# Reshaping a minibinder for a Citrobacter fimbrial regulator

A phenylalanine projects from one of the target's helices, offering a broad aromatic face for a binder to gather around. The target is a PapB/FocB family fimbrial expression transcriptional regulator from Citrobacter, possibly a single domain of it, and the binder is a 92-residue helical minibinder.

Target sequence: KLQLLPGSLTPREFELFIALSSIRSKNAICALKDYYVNGHSRNTVCINNNVSQGYLSLKIKECAILNGKINALFNVYHKKHDIKISSDVL

Starting binder: SDLDLTEPEFYRRLHRLIREARAEITAAAQELLKDPKSTPADVFKAGVKIAEKYIGKVRSKRMKEMLSNILARIIMLAVLEFGIQKAELAAQ

Folding the sequences together gives this model.
Amino acid sequence: KLQLLPGSLTPREFELFIALSSIRSKNAICALKDYYVNGHSRNTVCINNNVSQGYLSLKIKECAILNGKINALFNVYHKKHDIKISSDVL
Amino acid sequence: SDLDLTEPEFYRRLHRLIREARAEITAAAQELLKDPKSTPADVFKAGVKIAEKYIGKVRSKRMKEMLSNILARIIMLAVLEFGIQKAELAAQ
């Protein structure tokens, strides 16, 4: 449920997503863009961006946590505005 | 039917649904931006209706859950983008 799929963000969505995070290192941002926007494999991202698998894994975990917070905020916003979701949504 | 998909077929369909839903949500937000009375809540409501339509096309519980999580993020980012664009227009 905290998973943020590789290749699932547009460049603008990624820009907004990173702005919401605490991530500011250009090296981390470039690697994460390569992963979440371009959809490259973890190994390819590491090679392209000269980052270790461990470093990338840490940053991916940080992004997954933020994604979970955005989903939590969605649920709060839904309740605040008393918007009903059909049974087909869940 | 999405119940018997291989893993590559599953992800291809998931990504297609995401792209289509995002396009509709983005278009709805841009149309709402033209209305000076529209609010971020209007974008949220439009986004939820679009998401319900796309999730309703899916039978797989796994795909419904993944799509729901992904579209919730897309909606929230669209609401944020809308608020930024409204603020920028007000400053002109």

All structures and effects on binding described here come from computational prediction, not laboratory measurement. Each step makes substitutions in the best design so far and is compared with it.

## Isoleucine 70 to glutamine

What does a polar side chain do here on the binder's third helix? Predicted binding is stronger. Isoleucine only rests against target Leu5, whereas glutamine also hydrogen bonds to the backbone of target Gln3. Its amide probably suits this loop's available backbone groups. Binder Leu14 and His15 gain loop contacts too, and Gln70 is carried forward.

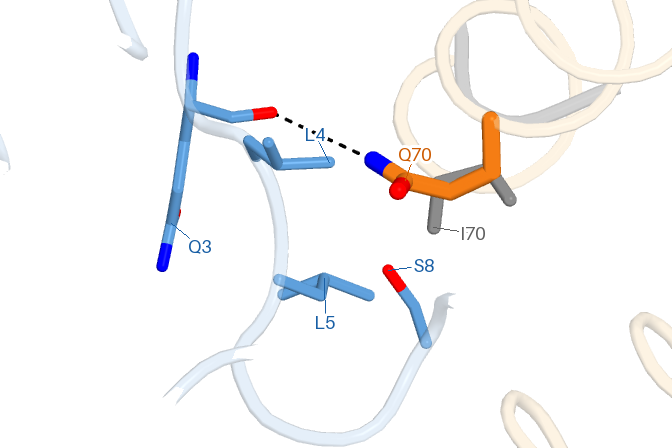
Isoleucine 70 (gray) to glutamine (orange), with target Gln3, Leu4, Leu5 and Ser8 in blue. Each close-up shows one of several predicted models, with close polar atoms joined by dashes; the text follows the consensus of the predictions, so the two can differ.

## Phenylalanine 44 to tyrosine

Does a hydroxyl on the second helix matter? Predicted binding is about the same. Either ring meets target Phe74, Tyr77, His78 and Ile83. Tyrosine adds a hydrogen bond to the Phe74 backbone, while binder Asn69 loses one to target Lys1. Phenylalanine stays.

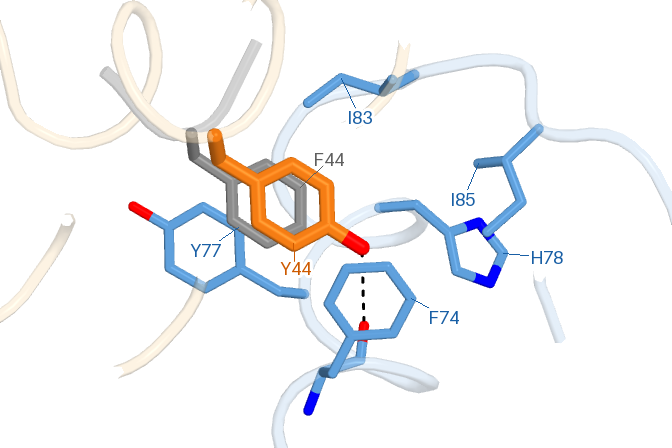
Phenylalanine 44 to tyrosine, near target Phe74, Tyr77 and His78.

## Arginine 22 to aspartate, arginine 73 to lysine

What follows when both arginines change? Predicted binding is far weaker, and the binder cannot be placed reliably. Binder Arg22, on the first helix, forms a salt bridge with target Glu13, which aspartate would likely repel. Binder Arg73 hydrogen bonds to target Ser8 and Asn67, a link lysine may struggle to reproduce. Either could be responsible.

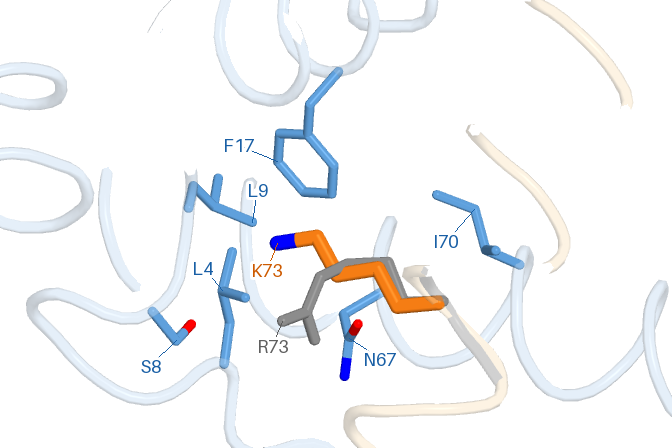
Arginine 73 to lysine, laid onto the earlier pose, near target Ser8, Phe17 and Asn67.

## Arginine 22 to asparagine, lysine 45 to phenylalanine

How does the binder fare with two fewer positive charges? Its predicted binding is weaker. Asparagine hydrogen bonds to target Glu13 but lacks arginine's salt bridge and its bond to the target's Ser8 backbone. Position 45 switches from target Ile83 to His81. The lost polar contacts are a plausible but unproven cause.

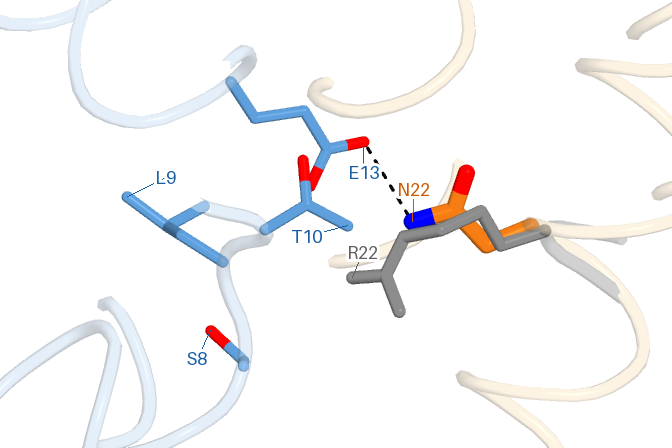
Arginine 22 to asparagine, near target Ser8, Thr10 and Glu13.

## Isoleucine 55 to leucine

Does moving a side-chain branch register? Predicted binding hardly changes. Neither residue holds a consistent target contact from this second-helix position, and isoleucine stays.

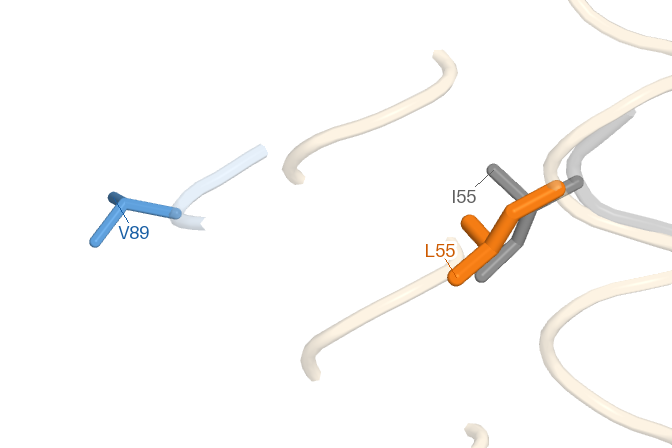
Isoleucine 55 to leucine, with target Val89.

## Glutamate 52 to arginine, methionine 76 to isoleucine

What comes of pairing a charge reversal with a hydrophobic swap? Predicted binding stays similar, so neither is kept. Position 52 trades a hydrogen bond to the backbone of target Ser86 for one to Lys84. Isoleucine covers the same nonpolar patch as methionine: target Ile70, Leu73 and Phe74.

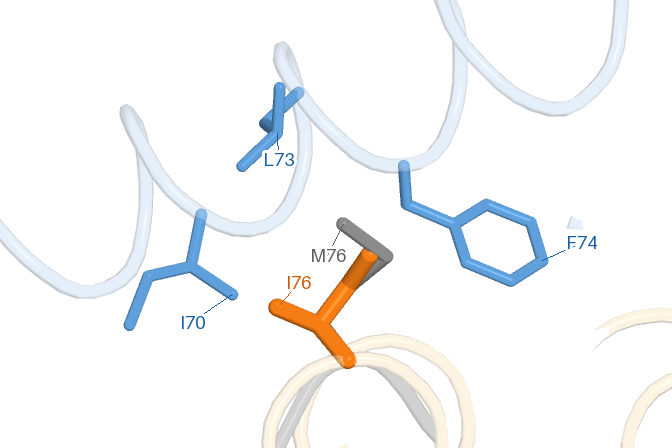
Methionine 76 to isoleucine, near target Ile70, Leu73 and Phe74.

## Glutamine 70 to isoleucine, isoleucine 75 to methionine

What if a reversion accompanies a second third-helix substitution? Predicted binding becomes much weaker. Position 70 loses its bond to target Gln3 and only grazes Leu5. Methionine still meets target Phe74, but binder Val48 no longer does. The first step implicates the reversion, though methionine may add to the cost.

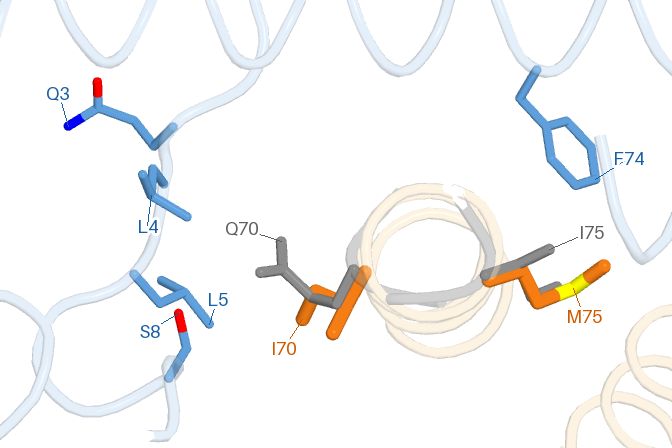
Glutamine 70 to isoleucine and isoleucine 75 to methionine, with target Gln3, Leu5 and Phe74.

## Phenylalanine 44 to valine, isoleucine 55 to leucine

How much does the ring count in this pairing? Predicted binding is essentially unchanged. Valine gives up target Phe74 and His78, while leucine now reaches target Val89 and Leu90, perhaps compensating. Neither is adopted.

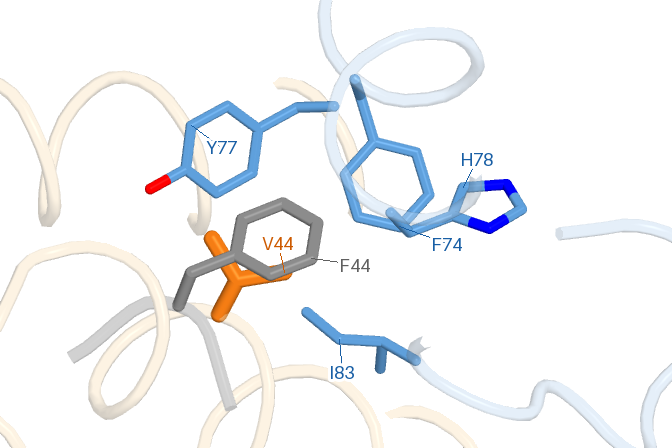
Phenylalanine 44 to valine, with target Phe74, Tyr77, His78 and Ile83.

## Glutamine 70 to arginine

Can another long polar residue serve here? Predicted binding is far weaker. No dependable arrangement emerges to replace glutamine's contacts with target Gln3 and Leu5. Arginine's bulk or charge may fit poorly against the loop.

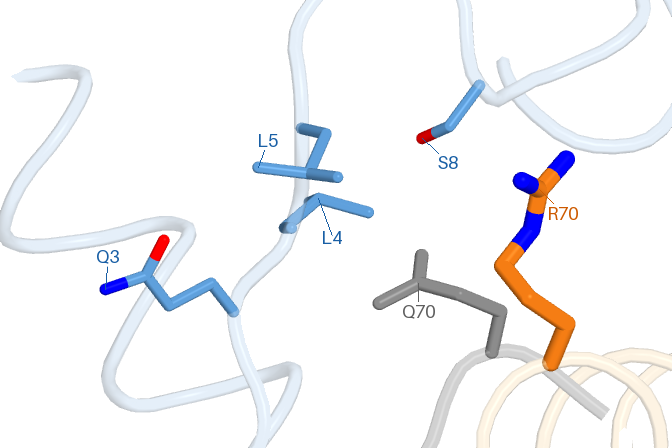
Glutamine 70 to arginine, with target Gln3 and Leu5.

## Asparagine 69 to aspartate, alanine 72 to tryptophan

What do an acid and a large ring bring to the third helix? Weaker predicted binding results. Aspartate touches target Leu2 but loses asparagine's hydrogen bonds to Lys1 and Asn67, plausibly because its side chain cannot donate them. Tryptophan extends beyond target Phe74 to Ile85 and Val89, so broader contact is no guarantee of a gain.

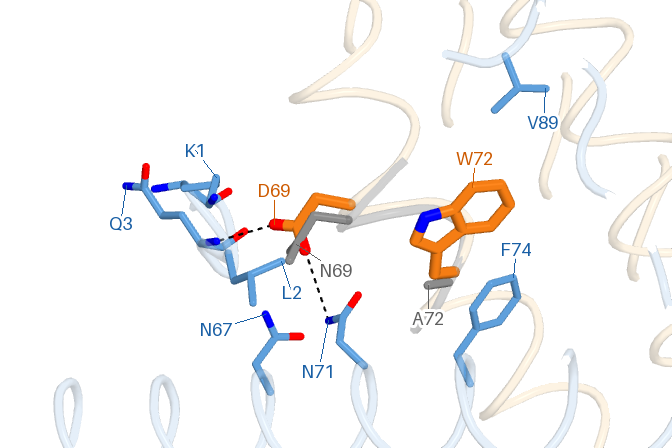
Asparagine 69 to aspartate and alanine 72 to tryptophan, with target Lys1, Asn67 and Phe74.

## Leucine 14 to lysine

How does a positive charge behave at this first-helix position? It makes predicted binding weaker. Leucine lies against target Leu5, which lysine scarcely reaches, and binder His15 and Gln70 lose their loop contacts. A charge may be unwelcome beside this nonpolar residue.

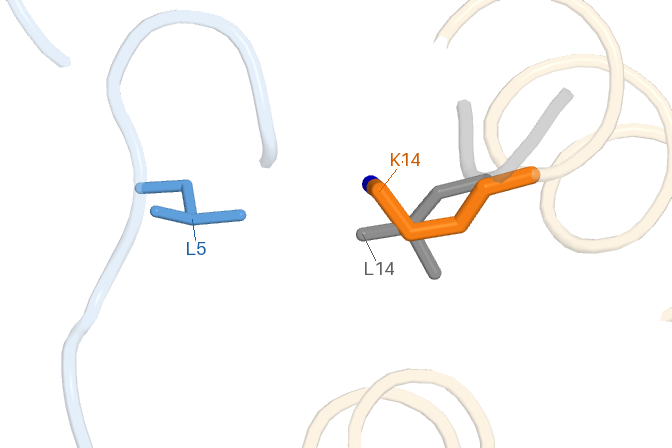
Leucine 14 to lysine, with target Leu5.

## Glutamine 70 to valine, glutamate 81 to tyrosine

What happens when these two positions become less polar? Predicted binding is much weaker, with the binder's placement uncertain. Valine cannot make glutamine's hydrogen bond to target Gln3, and tyrosine cannot make glutamate's salt bridge with target Arg12. Both losses may contribute.

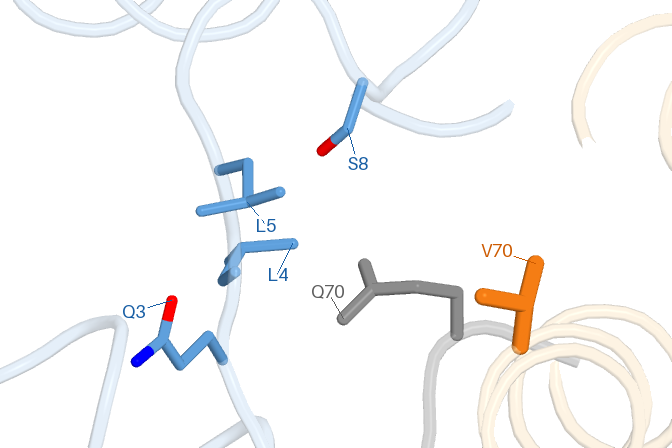
Glutamine 70 to valine, with target Gln3 and Leu5.

## Histidine 15 to glutamine, isoleucine 74 to tyrosine

What if one ring is removed and another added? Predicted binding ends up far weaker, and the modelled complex is unreliable. Beforehand, histidine touches target Ser8 and isoleucine merely brushes target Glu13. Such modest contacts do not explain so large an effect.

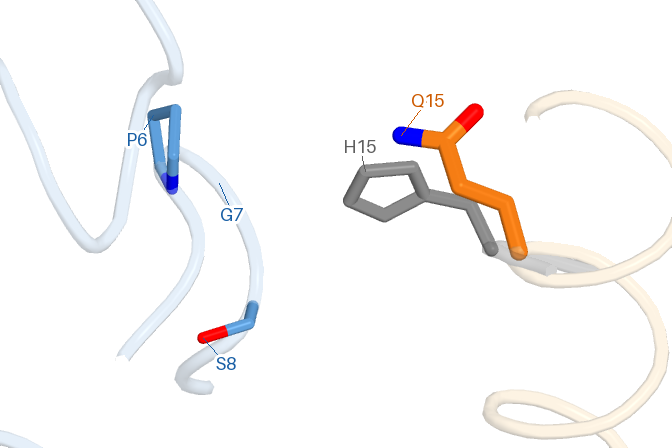
Histidine 15 to glutamine, with target Pro6, Gly7 and Ser8.

## Leucine 14 to isoleucine, methionine 76 to threonine

How do two beta-branched residues fare? Predicted binding holds roughly level. Isoleucine preserves the contact with target Leu5. The shorter threonine keeps target Ile70 but leaves Leu73 and Phe74, suggesting some latitude here. Neither is carried forward.

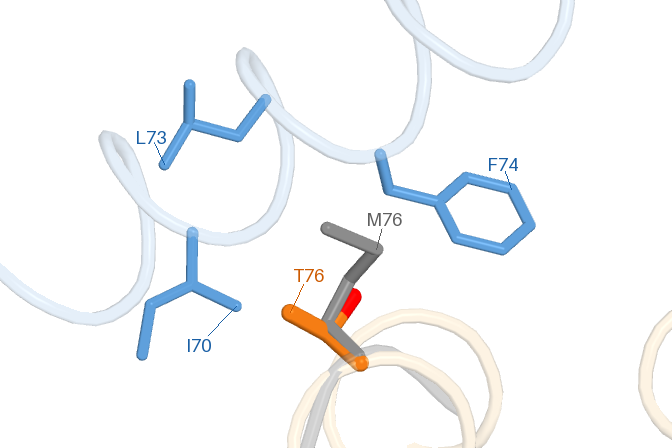
Methionine 76 to threonine, with target Ile70, Leu73 and Phe74.

## Arginine 22 to glycine, phenylalanine 44 to tyrosine

What does the earlier tyrosine do alongside a glycine? The pair makes predicted binding far weaker. Glycine loses arginine's contacts with target Ser8, Thr10 and Glu13 and may loosen the helix. Tyrosine adds hydrogen bonds to target Phe74 and His78 and is neutral on its own, making glycine the likely cause.

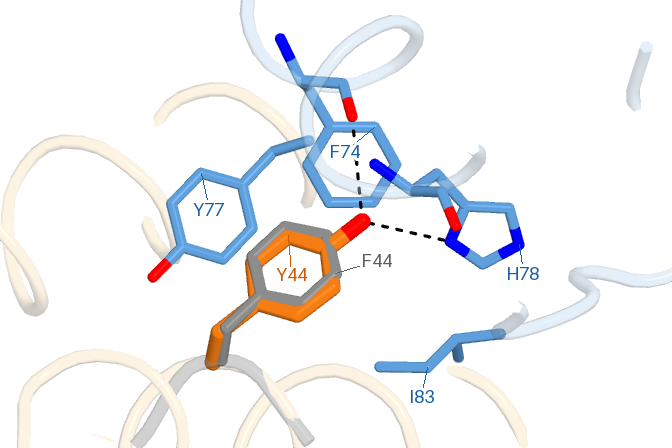
Phenylalanine 44 to tyrosine, with target Phe74, Tyr77 and His78.

## Leucine 14 to asparagine

What about a small, uncharged polar residue here? There is little change in predicted binding, and leucine stays. Contact with target Leu5 fades, and binder His15 and Gln70 lose the same contacts as with lysine. Those losses therefore cannot alone explain lysine's result; its charge or length may matter more.

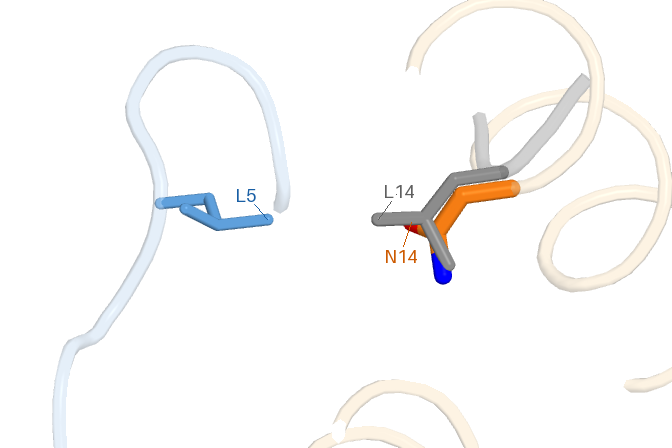
Leucine 14 to asparagine, with target Leu5.

## Alanine 41 to leucine, alanine 51 to lysine

What do longer side chains do on the second helix? They make predicted binding stronger. Position 41 exchanges a backbone hydrogen bond to target Tyr77 for packing against Tyr77 and His81. Lysine reaches target Phe74, where alanine has no lasting contact. Both plausibly help cover aromatic surface, though their effects cannot be separated. Both join the best design so far.

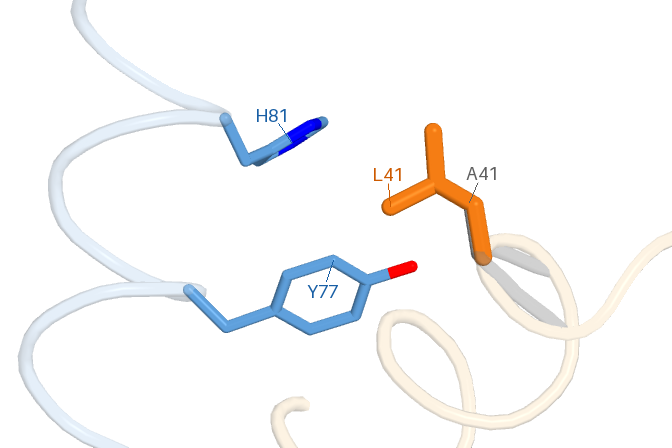
Alanine 41 to leucine, near target Tyr77 and His81.

## Arginine 22 to tyrosine, glutamate 81 to tyrosine

Can aromatic rings take the place of two charges? Predicted binding is much weaker, and no trustworthy placement remains. Neutral tyrosines cannot reproduce the salt bridges to target Glu13 and Arg12, a likely reason.

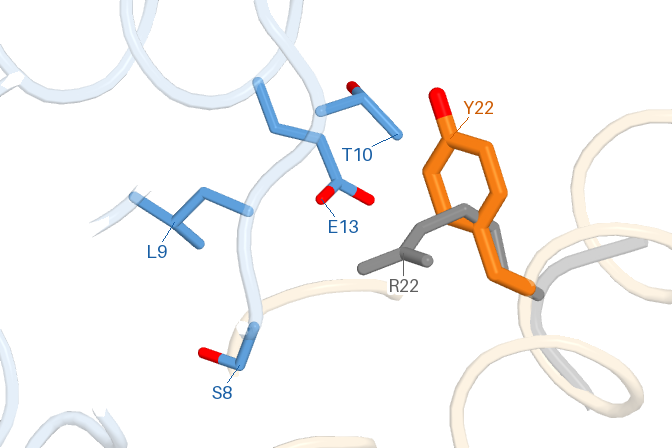
Arginine 22 to tyrosine, laid onto the earlier pose, near target Ser8, Thr10 and Glu13.

## Lysine 45 to arginine

Does the type of positive group matter here? Predicted binding is much the same. Lysine has no persistent target contact in this design. Arginine hydrogen bonds to the backbone of target His81, while binder Gln70 stops packing against target Leu5. Lysine stays.

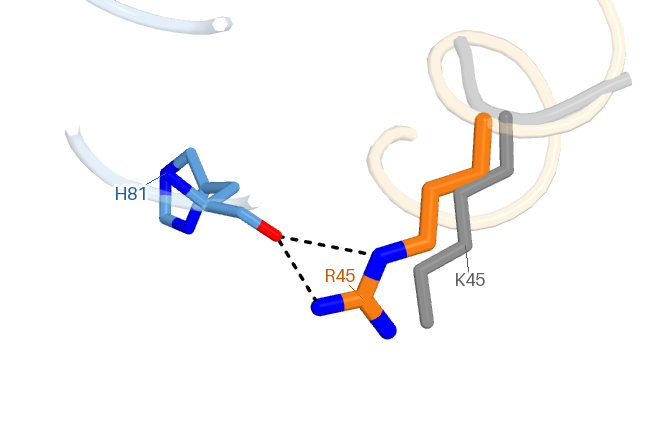
Lysine 45 to arginine, near target His81.

## The best design and what the target wants

The best design overall carries isoleucine 70 to glutamine, alanine 41 to leucine and alanine 51 to lysine. Its predicted binding is far stronger than the starting binder's, and its interface is modelled with confidence.

Final binder: SDLDLTEPEFYRRLHRLIREARAEITAAAQELLKDPKSTPLDVFKAGVKIKEKYIGKVRSKRMKEMLSNQLARIIMLAVLEFGIQKAELAAQ

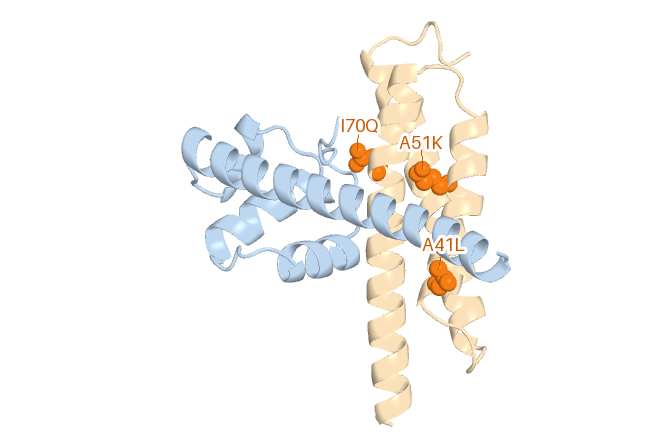
The final complex, with the target pale blue, the binder pale orange and side chains that differ from the start as orange spheres.

The predictions favor specific polar partners for the target's N-terminal loop and the helix after it. Binder position 70 does best with glutamine, which bonds to the loop's backbone, and position 22 with arginine, which pairs with target Glu13. Binder Arg73, Asn69, Glu81 and His15 also look worth preserving, although each is altered only alongside another substitution.

Around target Phe74, Tyr77 and His81, the predictions favor side chains long enough to cover the rings, as binder Leu41 and Lys51 do together. Binder positions 44, 55 and 76 appear more forgiving. The predictions argue against a positive charge at binder position 14 or 70, against giving up the salt bridges, and against assuming that an extra contact makes a better design.